The site on this polyhydroxyalkanoic acid system protein from Planctomycetia poses a mixed chemical problem. Its strands present aliphatic side chains and glycines, which leave backbone exposed, while acidic and basic residues lie around them. A binder has to cover the nonpolar surface and also accommodate those charges.

Target sequence: MPGFLTAVDHSLGQAEAQARVSTFLDQVQKQYQDMVSSWSGEWEENELNFELIAMNMKVTGVLEVTEDAVLVGGKIPFAMMMFKGRMENTMREELRKLLA

Starting nanobody (VHH): QVQLVESGGGLVQTGDSLRLSCAASGRTSSISVMGWFRQAPGKERELVAAIDVEDGRTYYADFAKGRFTISRDNAKNMLYLRMSSLKPEDTAVYYCAALAYEYDGGRRRWHFYWGQGTQVTVSS

A model of the two together, with the target as the first chain:
Amino acid sequence: MPGFLTAVDHSLGQAEAQARVSTFLDQVQKQYQDMVSSWSGEWEENELNFELIAMNMKVTGVLEVTEDAVLVGGKIPFAMMMFKGRMENTMREELRKLLA
Amino acid sequence: QVQLVESGGGLVQTGDSLRLSCAASGRTSSISVMGWFRQAPGKERELVAAIDVEDGRTYYADFAKGRFTISRDNAKNMLYLRMSSLKPEDTAVYYCAALAYEYDGGRRRWHFYWGQGTQVTVSS
């Protein structure tokens, strides 16, 4: 499965950024219900291991919150390769809005 | 579990080439994706390039296409970034990153690993 990596900087500090990310993720399935059929994730300190089902395909990965950035990486199904760039851009834009 | 050490940065002139190296050690068999990020002072950290360890597929940011080449030596656990036609805008600290899928606490989990960075400075 193809891999992906992306990052978004912030100036909130880890605790505030992680709280905002957690709140957003509680709502992600509802906000994107046309694309996202299910989502699950489990925090271990500042790392969230997640699984997302979109368009009947599974994306798995990790989100790490640091004092000055949120980093996301994982694997996507080969069938989603044509959407990889748009997915990364959408994720980066949402995180930028969330962490402003 | 995984350690990453970058090297090869330095001061160069506009138009020069430079090759960055990243040595991976530790539980390197769990590494699934590797890549390079960069951050200039006052700017957002940005992906430069990434490589999938299993299938060798590469991915490049738009500013890197045609100028930068990511590659990996699997036998030596080395990641490279060959940068050509360097511009002052390429001045940044360059970070090696790895994404590993490891057995941790009786289950498989993803983990990020980062190097300390290597400075690249491109003068006019």

All structures and binding changes here are computational predictions, and none has been confirmed by measurement. Residues are numbered sequentially along each chain, not by an antibody scheme. Mutations are always in the binder, and each design is compared with its parent, the best design up to that point.

## Design 1: E54D

Glu54 in CDR2 forms a salt bridge with the target's Lys75. After E54D, the modelled interface is plausibly more stable, and this design becomes the parent. Asp54 keeps the bridge, while the binder's Glu44 loses contact with target Asp9. The contacts do not explain the gain, though a shorter side chain may cost less to hold in place.

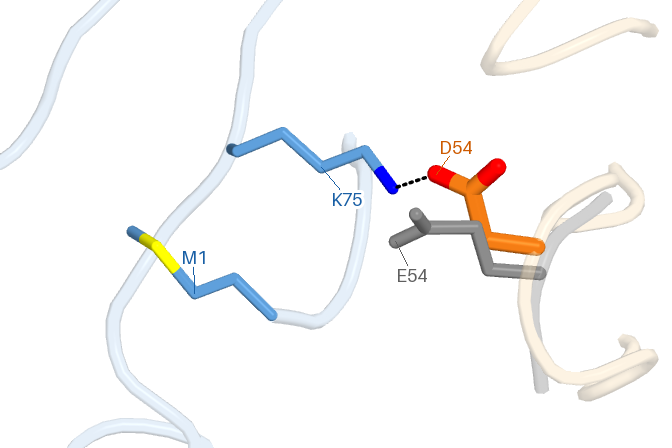
E54D near target Met1 and Lys75, with the old side chain gray, the new one orange and target residues blue. Throughout, dashed lines are the polar contacts of just the one model drawn; the text follows the consensus of the predictions, so the two can differ.

## Design 2: Y59L

Tyr59 in CDR2 rests against the target's Lys84. The computed outcome of Y59L is strongly negative for binding, and the parent stays. The complex cannot be modelled reliably. Leucine, with neither ring nor polar group, is probably a poor partner for a lysine's charged tip.

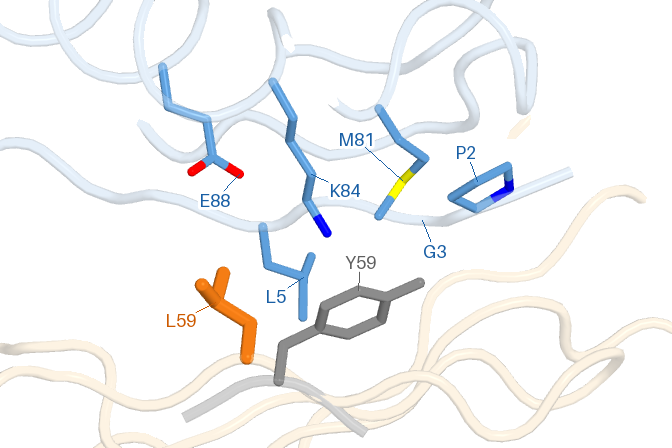
Y59L with target Met81, Lys84 and Glu88.

## Design 3: M34L and D54L

Met34 in CDR1 only grazes target Leu5, and Asp54 in CDR2 pairs with target Lys75. One would expect the M34L/D54L variant to bind much more weakly than the parent, and it is dropped. No dependable binding mode emerges. Losing the salt bridge is a likely cause, but the two mutations cannot be separated.

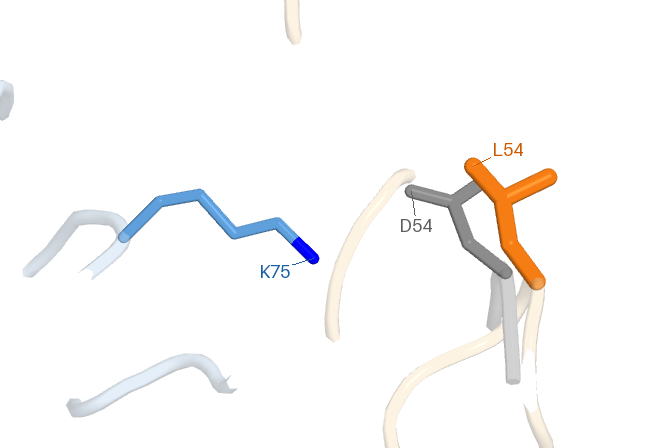
D54L beside target Lys75.

## Design 4: W110T

Trp110 in CDR3 lies against target Gly61, Val62 and Lys75, and its backbone hydrogen-bonds to Asn49. With W110T, predicted affinity is roughly preserved, and the parent is kept. Thr110 retains the backbone bond and the Val62 contact. The binder's Ser32 loses its hydrogen bond to Lys75, but its Leu99, Arg109 and His111 gain packing. The indole appears dispensable, perhaps because these neighbours compensate.

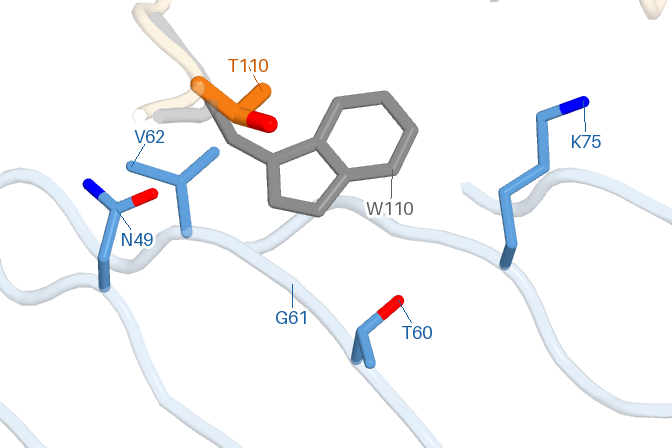
W110T with target Asn49, Gly61, Val62 and Lys75.

## Design 5: Y59V and L99Y

Tyr59 contacts target Lys84, while Leu99 in CDR3 covers target Gly73 and Gly74. Together, Y59V and L99Y are predicted to disfavor binding strongly, so neither is kept. The binder's placement becomes uncertain. Valine may repeat leucine's problem at position 59, and tyrosine may crowd the glycines; either could be responsible.

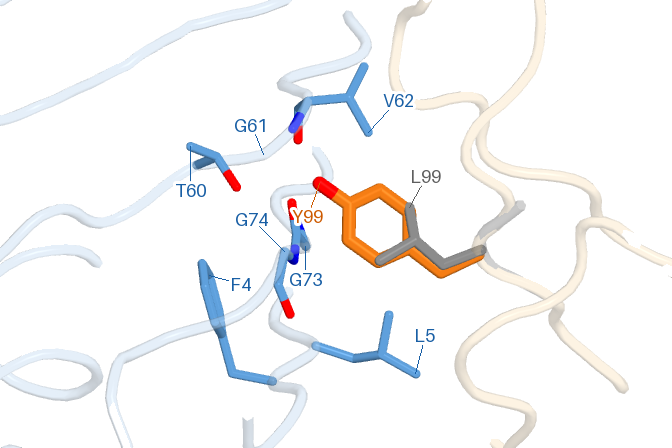
L99Y, laid onto the parent's pose, with target Val62, Gly73 and Gly74.

## Design 6: V33S

Val33 in CDR1 sits against the target's Leu5. In the predictions, V33S performs far worse than the parent and is set aside. There is no trustworthy complex to inspect, but a small hydroxyl side chain probably cannot replace valine's hydrophobic fit.

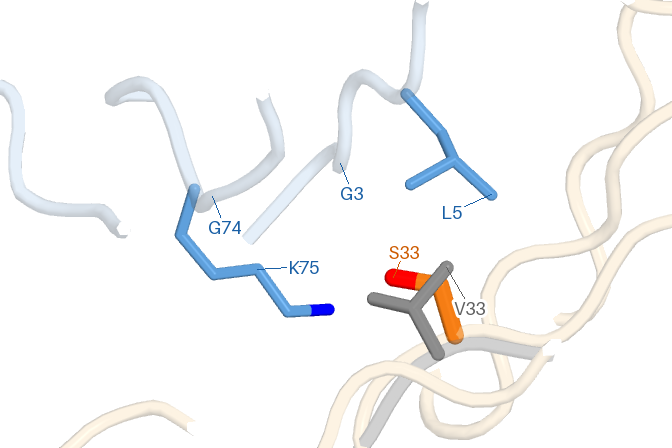
V33S with target Gly3 and Leu5.

## Design 7: V33I

V33I adds one carbon to the same valine beside target Leu5. The resulting modelled interface is plausibly less stable, and the parent stands. Ile33 touches target Gly3 and Lys75 instead of Leu5. The binder's Leu99 trades Gly74 for Val62, and its Phe112 leaves Gly73. Even this little extra bulk seems to shift the packing across the strands.

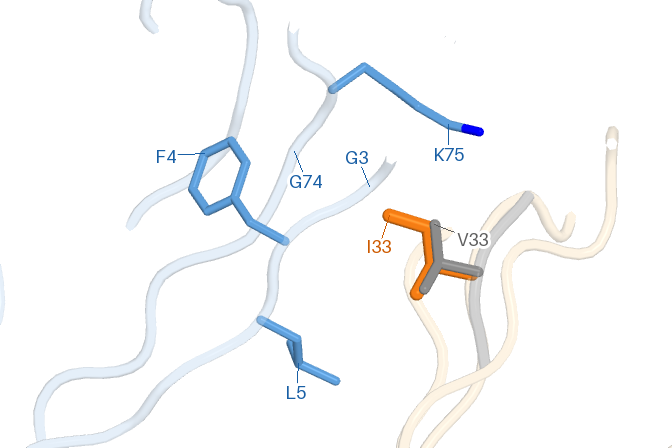
V33I with target Gly3, Leu5 and Lys75.

## Design 8: L99R

L99R replaces the leucine over target Gly73 and Gly74 with a long, cationic side chain. Computed against the parent, the outcome is sharply negative for binding, and the mutation is discarded. The model settles on no convincing arrangement. The glycine patch likely offers neither room nor a countercharge for arginine.

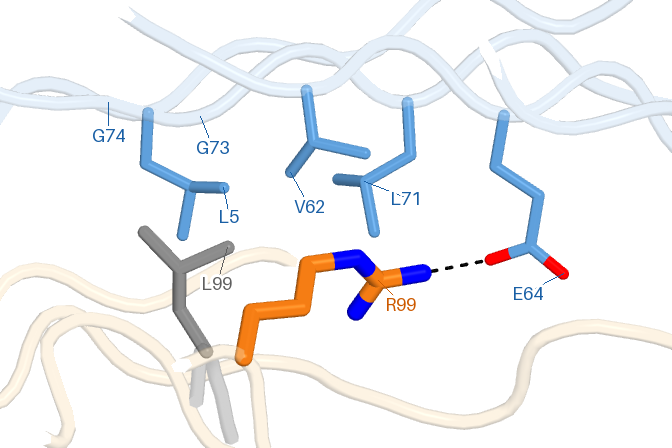
L99R with target Val62, Gly73 and Gly74.

## Design 9: D52V and L99D

Asp52 in CDR2 hydrogen-bonds to the backbone of target Gly3 and pairs with Lys75; Leu99 covers the glycine patch. One would expect D52V with L99D to bind far more weakly, so the parent remains. The docking is unreliable. Valine cannot make Asp52's polar bonds, and Asp99 would probably bury a charge, but their shares of the loss are unknown.

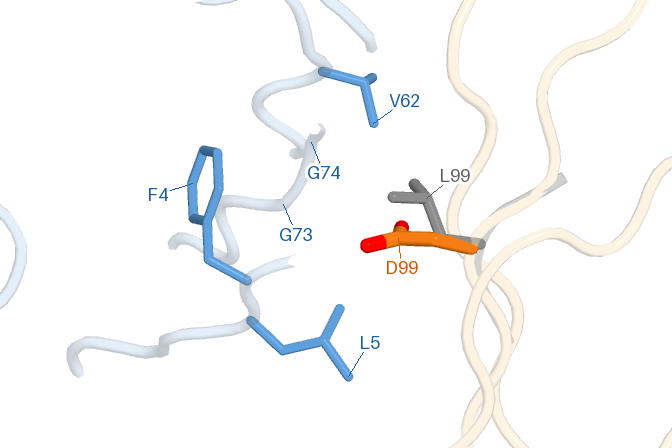
L99D, laid onto the parent's pose, with target Leu5, Gly73 and Gly74.

## Design 10: V33Y and W110T

Val33 touches target Leu5, and Trp110 spans target Gly61, Val62 and Lys75. Where V33Y and W110T are combined, predicted affinity slips, and the pair is not retained. Tyr33 contacts target Gly3, Phe4 and Leu5 and hydrogen-bonds to the Gly3 backbone, while Thr110 keeps Asn49 and Val62. However, the binder's Asp52 loses its bond to Gly3, and its Ser32 and Asp54 lose theirs to Lys75. Since W110T alone is about neutral, the bulky tyrosine is the likelier cause.

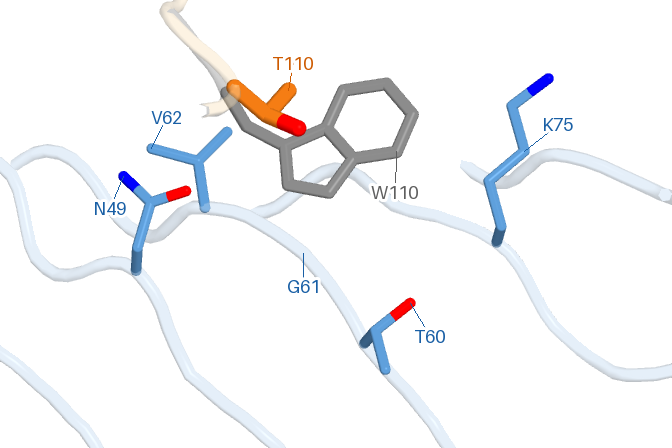
W110T with target Asn49, Val62 and Lys75.

## Design 11: R107I

In the parent, Arg107 in CDR3 only brushes the target's Glu42. R107I is predicted to disfavor binding and is not adopted. Ile107 makes no persistent contact with the target. Arginine may help even without close contact, through attraction to target Glu42 and Glu44.

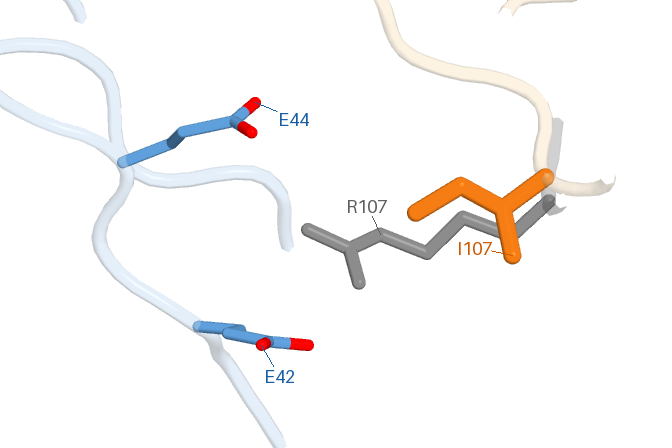
R107I near target Glu42 and Glu44.

## Design 12: D54L and R109D

Asp54 pairs with target Lys75. Arg109 in CDR3 forms a salt bridge with target Glu44, hydrogen-bonds to the Glu42 backbone and leans on Asn49. The D54L/R109D variant fares far worse than the parent in the calculation and is abandoned. Its position on the target is unresolved. Both salt bridges are forfeited and Asp109 would face acidic residues, so either mutation could explain the result.

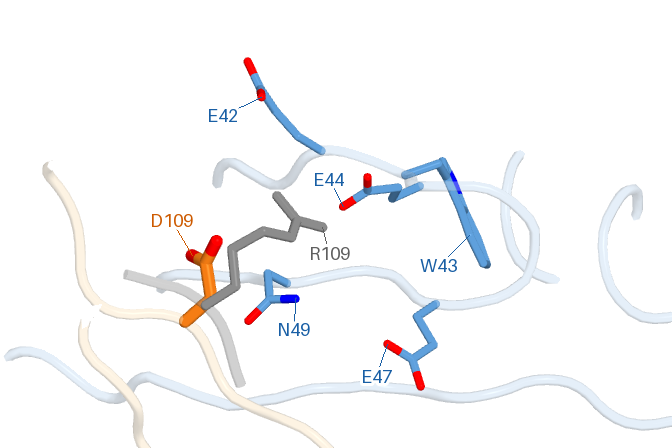
R109D with target Glu42, Glu44 and Asn49.

## Design 13: Y59D

Y59D puts a carboxylate in place of the tyrosine that rests on target Lys84. The predicted interface is plausibly more stable, making this the new parent. Asp59 forms a salt bridge with Lys84, which apparently outweighs the nearby like charge of target Glu88. The binder's Val33 also regains target Gly3, and its Glu44 regains Asp9. Compared with leucine and valine, this suggests that position 59 prefers a side chain able to engage the lysine's charge.

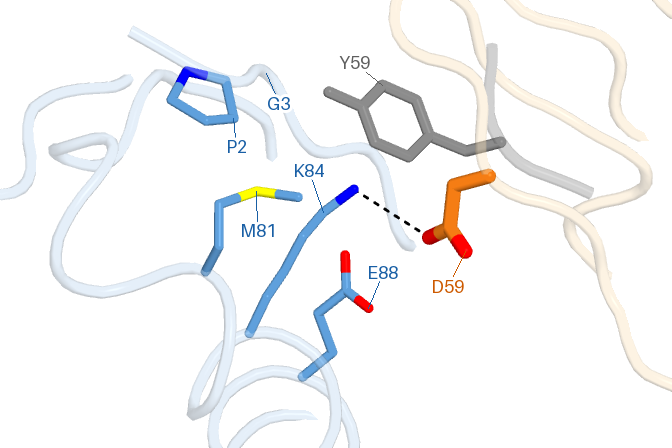
Y59D with target Lys84 and Glu88.

## Design 14: L99F

L99F keeps the side chain over target Gly73 and Gly74 hydrophobic but makes it aromatic. The computed outcome is heavily negative for binding, leaving the parent unchanged. No credible complex forms in the model. Hydrophobicity alone seems insufficient here; leucine's size and shape probably matter too.

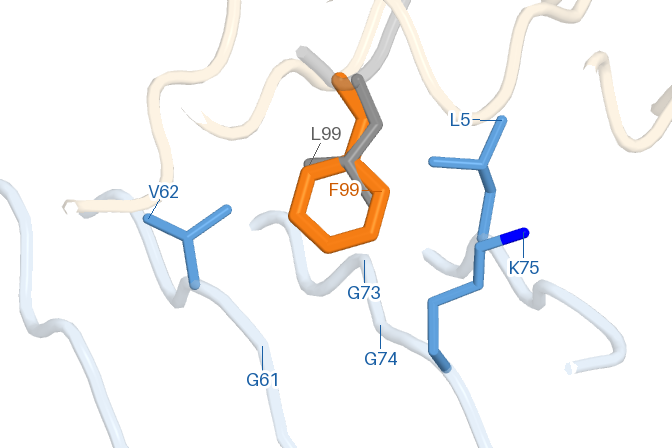
L99F with target Val62, Gly73 and Gly74.

## Design 15: A50V and F112L

Ala50 in CDR2 scarcely reaches target Leu5. Phe112 in CDR3 spreads over target Leu5, Val62, Glu64, Leu71, Val72 and Gly73. One would expect the A50V/F112L variant to bind more tightly, and both mutations pass into the new parent. Val50 now presses against Leu5, while Leu112 keeps only Val62, Leu71 and Val72. Valine may take over the coverage of Leu5, but neither mutation is tested alone.

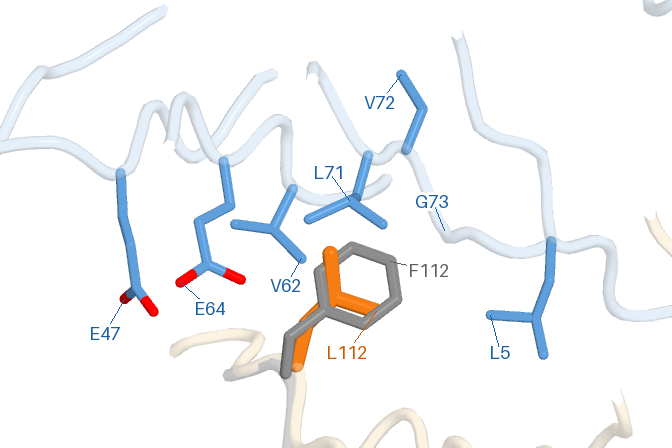
F112L with target Leu5, Val62, Leu71 and Val72.

## Design 16: W110S and L112D

Trp110 hydrogen-bonds to target Asn49 and Thr60 and contacts Gly61, Val62 and Lys75; Leu112 lies on target Val62, Leu71 and Val72. With W110S and L112D, predicted affinity falls steeply, and the parent is retained. The binding geometry is left undefined. Because threonine is tolerated at position 110 in an earlier parent, a charge on the hydrophobic patch is the stronger suspect, although serine may contribute.

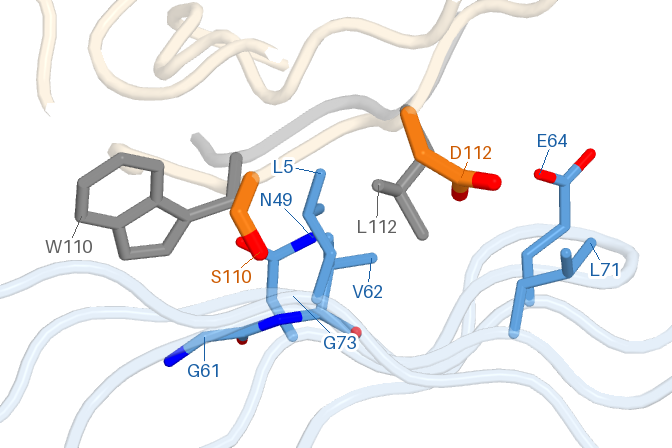
L112D and W110S, laid onto the parent's pose, with target Asn49, Val62 and Leu71.

## What the target asks of a binder

The best design overall is design 15, carrying A50V, E54D, Y59D and F112L. It is predicted to bind far better than the starting nanobody, with a confidently modelled interface.

Final sequence: QVQLVESGGGLVQTGDSLRLSCAASGRTSSISVMGWFRQAPGKERELVAVIDVDDGRTDYADFAKGRFTISRDNAKNMLYLRMSSLKPEDTAVYYCAALAYEYDGGRRRWHLYWGQGTQVTVSS

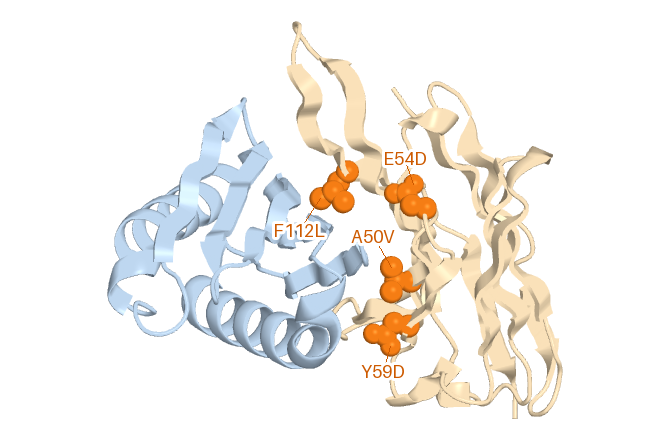
The final complex, with the target pale blue, the binder pale orange and side chains that differ from the start as orange spheres.

The predictions favor closely fitted aliphatic side chains over the target's strands: binder Val33 against Leu5, Leu99 over Gly73 and Gly74, and, as a pair, Val50 on Leu5 with Leu112 on Val62, Leu71 and Val72. Framework Phe37 and Trp114 extend this surface but are untested. Position 110 accepts tryptophan or threonine, both keeping the backbone bond to target Asn49.

Around this core, the predictions favor complementary charge: aspartates at binder positions 52 and 54 for target Lys75, aspartate at 59 for Lys84, and arginines at 107 and 109 for Glu42 and Glu44. Support for 52 and 109 rests only on modelled contacts and double mutants.

They argue against enlarging Val33 or making it polar, putting aromatic or charged residues at 99, using aliphatic residues where the binder meets the target's charges, and, less certainly, placing an acid at 112.